The target is coenzyme PQQ synthesis protein D (PqqD) from Bacillales.

Target sequence: MTNVYLAEQQITQSPDSIVSDMNGEKVMFSIASGKYYNLGLIGGRIWELIATPTTARELVEKLLQEYNVSRTACEEQVDAFLRRLHQESLIEVRNLEAHR

Starting nanobody, numbered sequentially along the chain: QVQLQESGGGLVQAGGSLRLSCAASGRTFSIKNMGWFRQAPGKEREFVATVVWSTGFTVYADFVKGRFTLSRDNAKNMVYLQMNSLKPEDTAVYYCGATDEFFSLTDPDEYDYWGQGTQVTVSS

A model of the two together, with the target as the first chain:
Amino acid sequence: MTNVYLAEQQITQSPDSIVSDMNGEKVMFSIASGKYYNLGLIGGRIWELIATPTTARELVEKLLQEYNVSRTACEEQVDAFLRRLHQESLIEVRNLEAHR
Amino acid sequence: QVQLQESGGGLVQAGGSLRLSCAASGRTFSIKNMGWFRQAPGKEREFVATVVWSTGFTVYADFVKGRFTLSRDNAKNMVYLQMNSLKPEDTAVYYCGATDEFFSLTDPDEYDYWGQGTQVTVSS
Repeated sequence: MTNVYLAEQQITQSPDSIVSDMNGEKVMFSIASGKYYNLGLIGGRIWELIATPTTARELVEKLLQEYNVSRTACEEQVDAFLRRLHQESLIEVRNLEAHR
Repeated sequence: QVQLQESGGGLVQAGGSLRLSCAASGRTFSIKNMGWFRQAPGKEREFVATVVWSTGFTVYADFVKGRFTLSRDNAKNMVYLQMNSLKPEDTAVYYCGATDEFFSLTDPDEYDYWGQGTQVTVSS
């Protein structure tokens, strides 16, 4: 079962990351953690899309337009990737219900 | 899954050089990140140099300061670590690590496959 809890929350990049792009495959350095992250192609595209506040639902719809993937697989991959970013404090998440 | 074997360690005087090799076998097509970590007595395993397998993009720990160079041979599923200007502080067991998952490039806790390690000892 795909967990879509993040689908209603707004997601944006945390500040102070440095990104290198090799033909769409991205590597990111976090100044805060001192770690490098291999985002790959699709992860790199997600990173671009959350440069502005975006929901997981919006991300899925955009990726379905750009990639030949089932909705279920896309939802699972987006959820897993966002959870990894959140765990590393690389994104900021806001509930739409909180008006903030 | 993936098996890793290191070689090339040994005893060397400060200022000297060593070249480490790591051979990968098994399901090597799944490798996303690979590289070198080290562990000195009483310390945690730490990132030295790792590479994104698909692109060859290589990152180094700050303490390397241009002294070490990671290279790879995709055809042979090999990575190498050329270590120059070695210091006593570089003394450690050096481990080759690989993961078949994207994301963490430098966090040893996120690597799934490890070799047995090769000892590097730098005497003053």

All structures and binding effects here are computed, and none has been measured.

What happens when the starting nanobody takes S54P in CDR2 and F102S+D107T in CDR3? Predicted affinity decreases sharply. Proline lacks the hydroxyl that hydrogen-bonded to target Glu25, serine is too small to cover target Asn38 and Gly40 as Phe102 did, and neutral threonine gives up the salt bridge to target Lys35. Any of these losses could contribute.

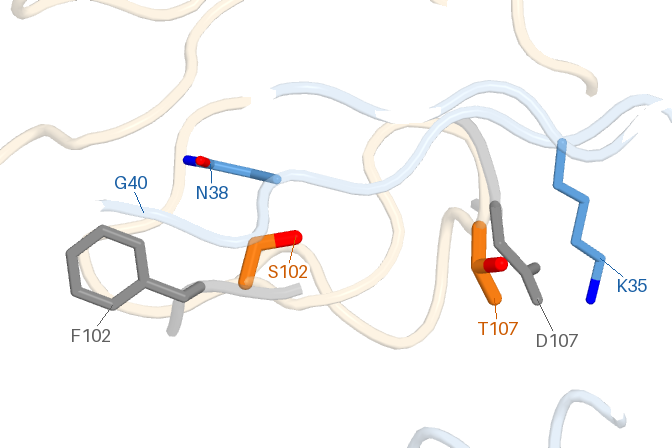
F102S and D107T near target Lys35, Asn38 and Gly40, with old side chains gray, new ones orange and target residues blue. These views use one predicted model apiece and draw its polar contacts as dashes; only those that persist from model to model count as bonds in the text.

How does the start respond to N33Y+F102L+D107M, spanning CDR1 and CDR3? This variant is a much poorer predicted binder and cannot be placed reliably on the target. Tyrosine may be too bulky where the binder's Asn33 hydrogen-bonded to target Asn38, and methionine has no charge to offer target Lys35.

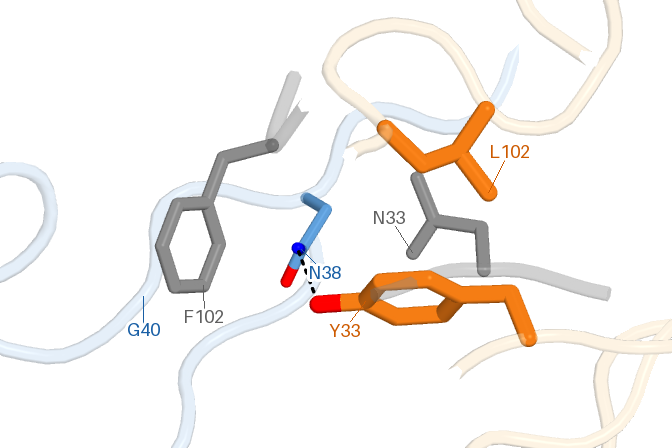
F102L and N33Y beside target Asn38 and Gly40.

Do the modest substitutions V59T+L105I+T106V matter? They are expected to hurt badly. Thr59 still lies against target Tyr36, but Ile105 loses leucine's backbone hydrogen bond to that residue and its contact with target Val27. Val106 also drops a hydrogen bond to the Tyr36 backbone, so the loop probably grips this target strand less well.

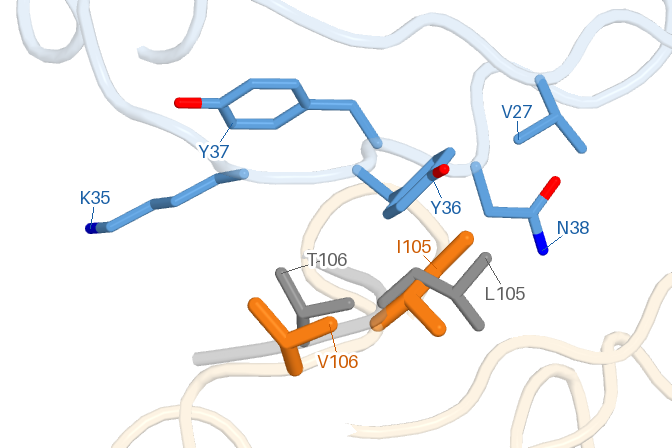
L105I and T106V with target Val27 and Lys35 through Asn38.

What if one ring leaves CDR2 and another enters CDR3, in F57L+D107F? The pair is predicted to be strongly deleterious, and no dependable bound structure emerges. The binder's Phe57 had covered target Ser20, Met22 and Val27, a patch leucine may fill less well. The salt bridge to target Lys35 also becomes impossible.

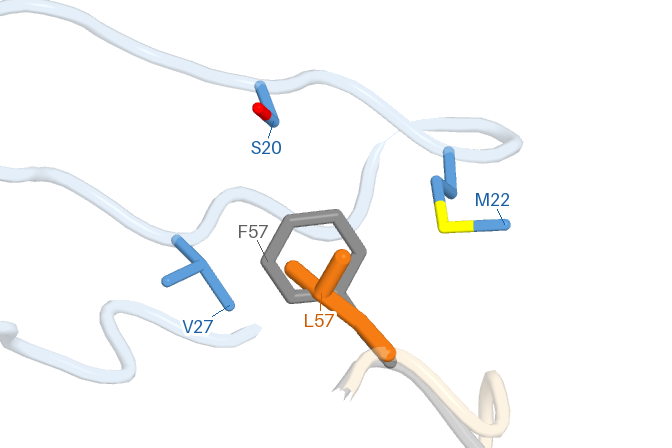
F57L near target Ser20, Met22 and Val27.

What comes of shrinking two CDR3 side chains with F103S+T106A? Predicted affinity falls steeply, and the binding mode becomes uncertain. The binder's Phe103 had nestled between target strand residues Tyr37 and Leu39 and helix residues Phe81, Arg84, Leu85 and Glu88. Serine would leave that largely hydrophobic pocket empty, while Ala106 lacks threonine's hydrogen-bonding hydroxyl.

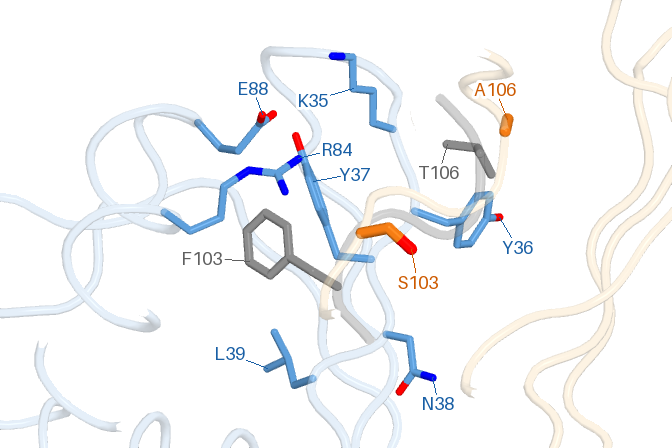
F103S and T106A with target Tyr36, Tyr37, Leu39, Arg84 and Glu88.

How does S104G+T106Q fare in the same loop? It is expected to help, and becomes the reference, the best design so far. Gln106 keeps the hydrogen bond to the target's Tyr36 backbone and reaches along target Lys35, while position 104 remains peripheral. The binder's Phe57 gains target Tyr36, but Leu105 trades several interactions, including its backbone hydrogen bond, for target Asn38. The contacts alone do not clearly explain the gain.

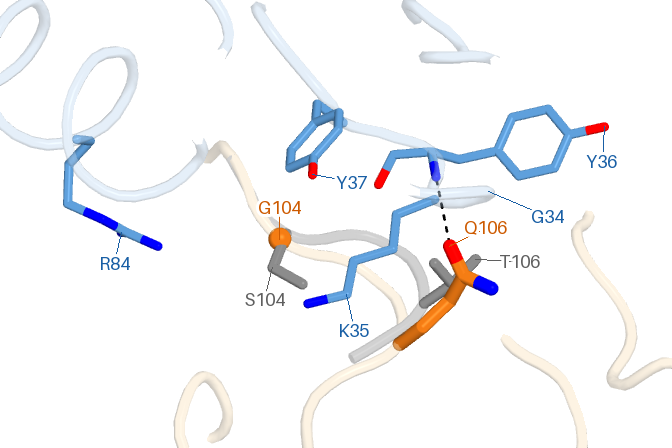
T106Q and S104G near target Lys35, Tyr36 and Arg84.

What does added bulk do to this reference, as G104L+L105F? The variant is a poorer predicted binder. Leu104 reaches target Lys35, Tyr37 and Glu88, and Phe105 touches target Val27 and restores the backbone bond to Tyr36. However, the binder's Asn33 and Val52 both lose hold of target Asn38, suggesting that the local gains come at the expense of the fit elsewhere.

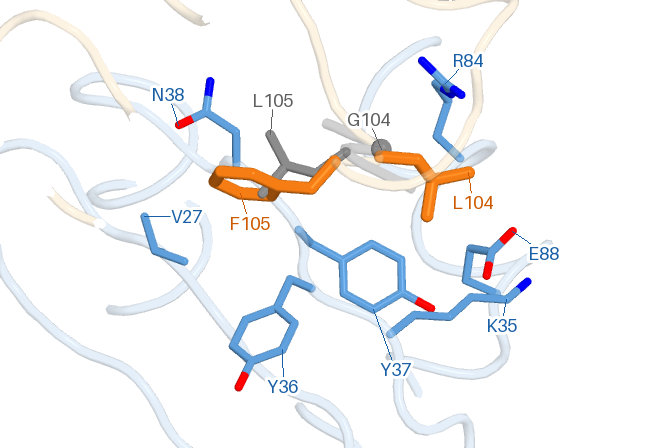
G104L and L105F among target Val27, Lys35 through Asn38, and Glu88.

And T55Y+F102L+Q106R, across CDR2 and CDR3? By the computed score it is far inferior, with no trustworthy placement on the target. Tyrosine might crowd target Met22 and Glu25, where Thr55 sat, and arginine would bring positive charge next to target Lys35. Neither explanation is tested alone.

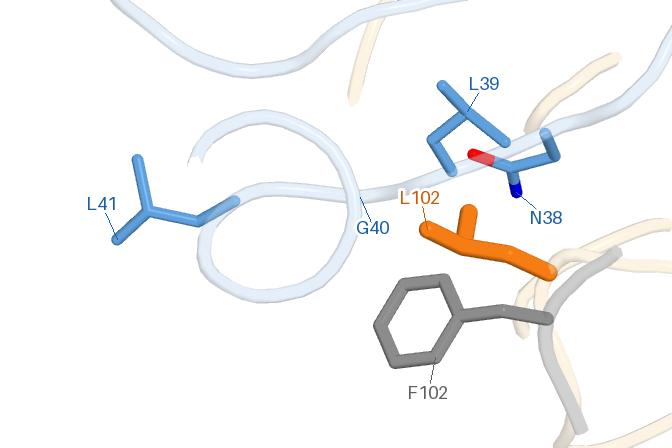
F102L near target Asn38 through Leu41, with the variant laid onto the earlier design's pose.

What is the effect of F29S in CDR1 with F102L+G104F in CDR3? Predicted affinity increases, and this becomes the reference. Phe104 lays its ring against target Tyr37 and Glu88, where glycine offered almost nothing. Leu102 keeps contact with target Gly40, and the binder's Glu101 takes over from Glu110 in pairing with target Arg84. Position 29 has no lasting contact before or after. The new ring is a plausible contributor, and Leu102 is evidently tolerable in this setting.

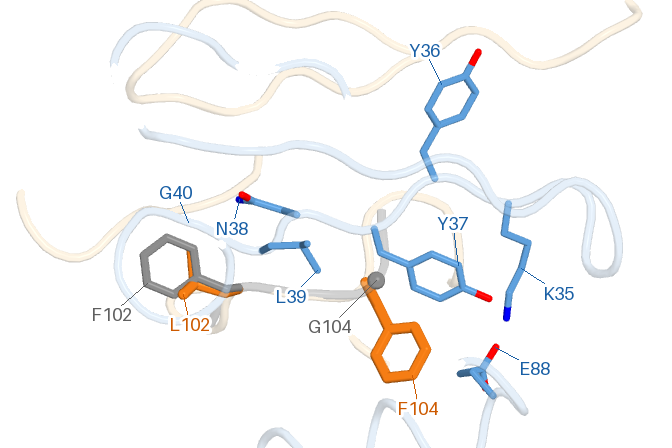
F102L and G104F with target Tyr37, Asn38, Gly40 and Glu88.

Where does K32T+V52G, in CDR1 and CDR2, lead? It is expected to hurt greatly, leaving the complex poorly defined. Lys32 only grazed target Asn38, whereas Val52 rested against it. Glycine removes that support and may also loosen CDR2.

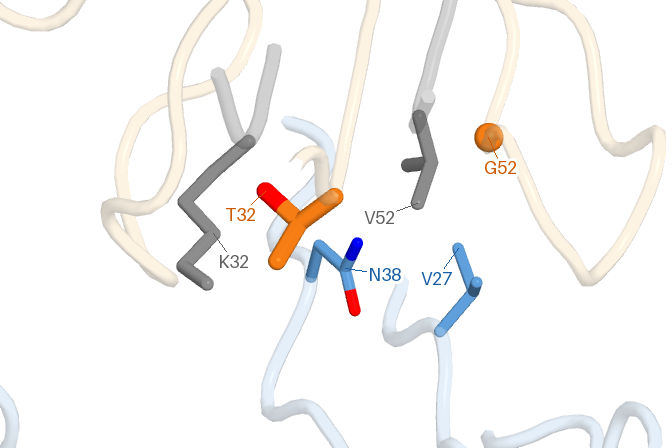
V52G and K32T near target Val27 and Asn38.

What about two small trims, L102V+Y111F? They are predicted to be beneficial and are carried forward in the reference. Val102 shifts from target Gly40 to Asn38 and Leu39, so a compact branched side chain may suit this strand. The binder's Glu101 and Phe104 now press against target Arg84, and Glu110 hydrogen-bonds to target Gln87. Phe111 makes no persistent contact, though an indirect effect is possible.

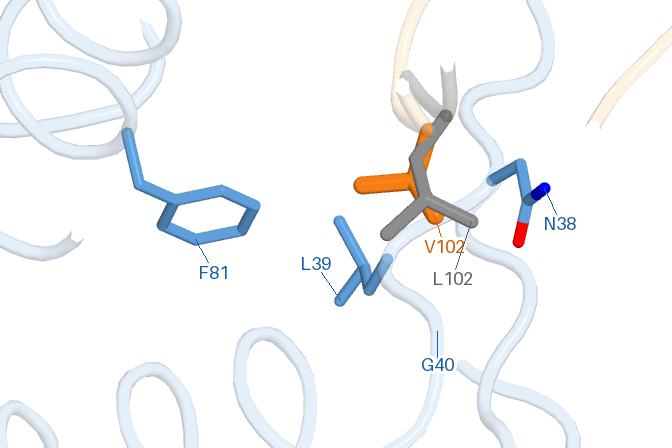
L102V beside target Asn38, Leu39, Gly40 and Phe81.

How does CDR2 take S54A+F57P? The result is a far poorer predicted binder. Alanine cannot hydrogen-bond to target Glu25, and Pro57 retains only target Val27, giving up Met22 and Tyr36. The binder's Thr55 also leaves target Met22, so much of this loop's hold appears to go.

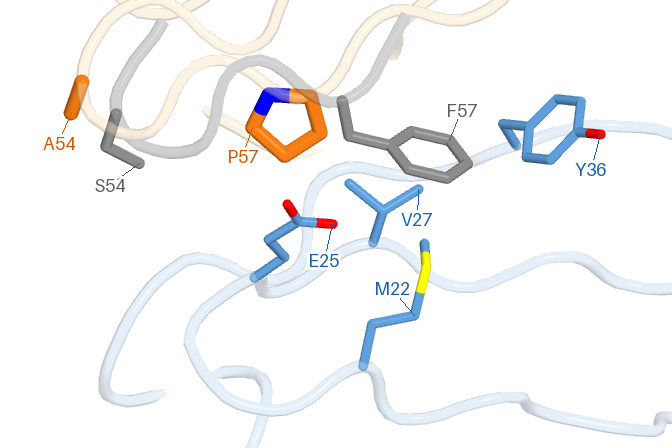
F57P and S54A with target Met22, Glu25, Val27 and Tyr36.

What if CDR3 becomes more polar through F104S+Q106E? Predicted affinity decreases. Ser104 only brushes target Arg84, where the ring covered both Arg84 and Glu88. Glu106 keeps glutamine's contacts, but neighboring Asp107 loses its salt bridge to target Lys35. Extra negative charge near that lysine apparently does not make up for these losses.

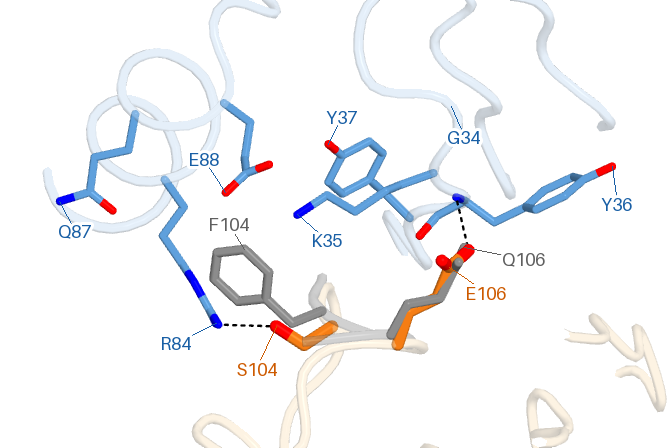
Q106E and F104S near target Lys35, Tyr36, Arg84 and Glu88.

How does V102L+L105A, one side chain longer and one shorter, compare? It is predicted to be highly deleterious, and its position on the target is unresolved. Leu102 was present in an earlier reference, so suspicion falls mainly on Ala105, which is probably too short to span target Tyr36, Tyr37 and Asn38.

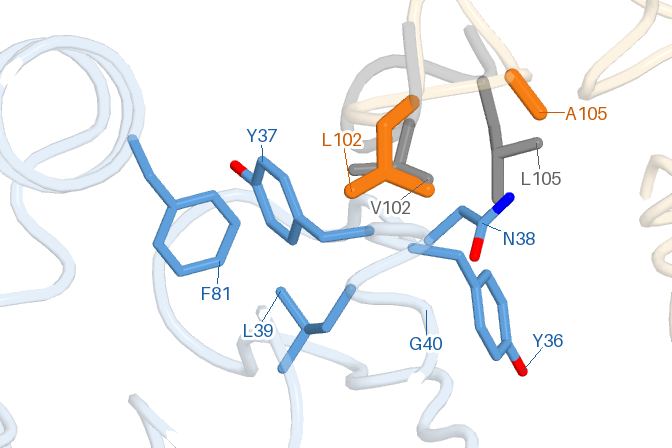
V102L and L105A along target Tyr36 through Gly40.

What follows from T55F+F103L, a ring gained in CDR2 and one lost in CDR3? The variant is greatly inferior by the computed score. Phe55 adds contact with target Val27. Leu103 keeps its backbone bond to target Asn38 and still touches Tyr37 and Arg84, but no longer reaches target Leu39, Phe81, Leu85, Glu88 or Leu90. Being hydrophobic seems insufficient here without the ring's size and shape.

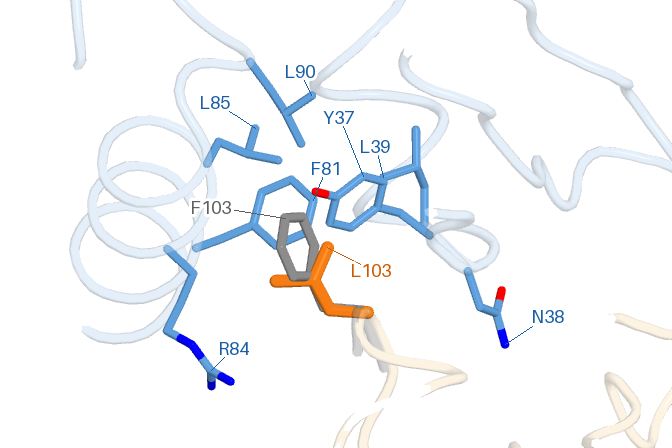
F103L with target Tyr37, Leu39, Phe81, Arg84, Leu85 and Leu90.

What does V52Q+E101V+E110L do, adding an amide and removing two acids? It is expected to hurt severely, and yields no convincing complex. Val101 cannot form the salt bridge to target Arg84, nor Leu110 the side-chain hydrogen bond to target Gln87. Glutamine may also fit badly where Val52 met target Asn38.

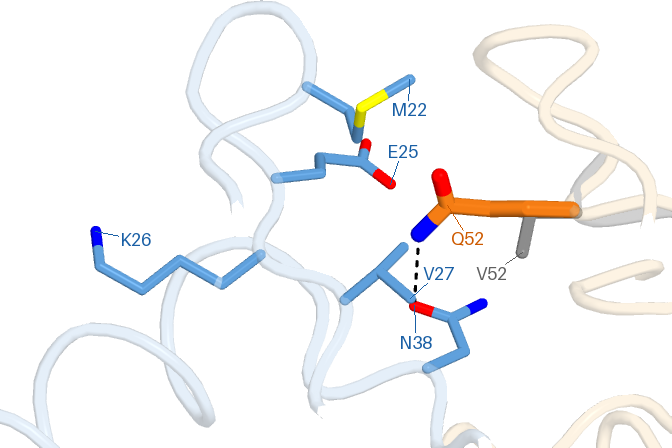
V52Q near target Met22, Glu25, Val27 and Asn38.

And what of E101Q+V102M+F104L, all in CDR3? Predicted affinity drops substantially. Uncharged Gln101 leaves target Arg84, although Glu110 picks up the salt bridge. Met102 swaps target Leu39 for Gly40, and Leu104 turns from the target's helix toward its Lys35 and Tyr37. The binder's Phe103 also loses target Leu39, and Asp107 its salt bridge, which suggests a less favorable seating of the whole loop.

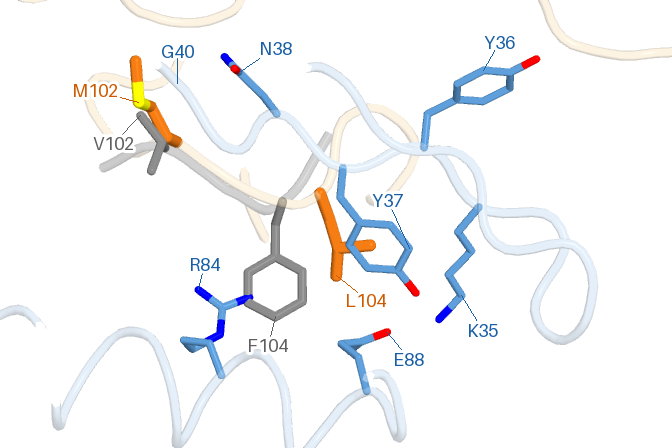
V102M and F104L with target Lys35, Tyr37, Asn38, Gly40, Arg84 and Glu88.

The best design overall therefore carries F29S+F102V+S104F+T106Q+Y111F relative to the start. It is a far better predicted binder, and its interface is modelled with confidence.

Final sequence: QVQLQESGGGLVQAGGSLRLSCAASGRTSSIKNMGWFRQAPGKEREFVATVVWSTGFTVYADFVKGRFTLSRDNAKNMVYLQMNSLKPEDTAVYYCGATDEVFFLQDPDEFDYWGQGTQVTVSS

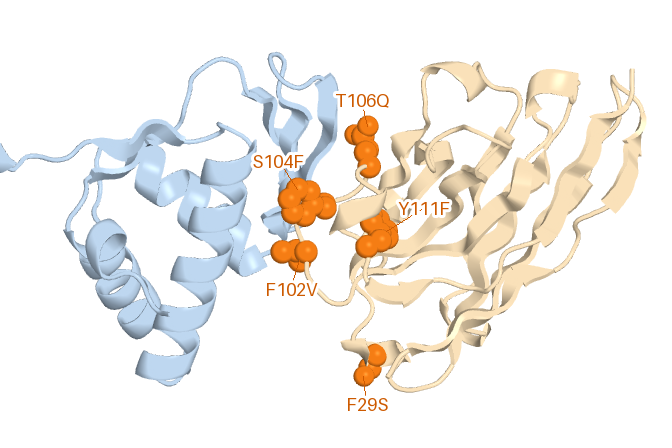
The whole final complex, with the target pale blue, the binder pale orange and side chains that differ from the start as orange spheres.

What, then, does PqqD want from a binder? The predictions favor a CDR3 that follows the target strand from Lys35 to Leu39 and seats Phe103 in the pocket between that strand and the helix. Around this anchor they favor a compact valine at binder position 102, an aromatic ring at 104 against target Arg84 and Glu88, leucine at 105, and a side chain at 106 that can hydrogen-bond to the target's Tyr36 backbone. At the rim they favor Glu101, Asp107 and Glu110, facing target Arg84, Lys35 and Gln87 respectively.

In the other loops, the predictions favor keeping Asn33 and Val52 against target Asn38, small hydroxyl-bearing residues at 54 and 55 near target Glu25, and Phe57 over target Met22, Val27 and Tyr36. They disfavor shrinking the binder's Phe57, Phe103 or Leu105, removing the charge at 107, or adding bulk that disturbs the contacts around target Asn38. Because every variant combined mutations, these preferences for individual positions remain inferences.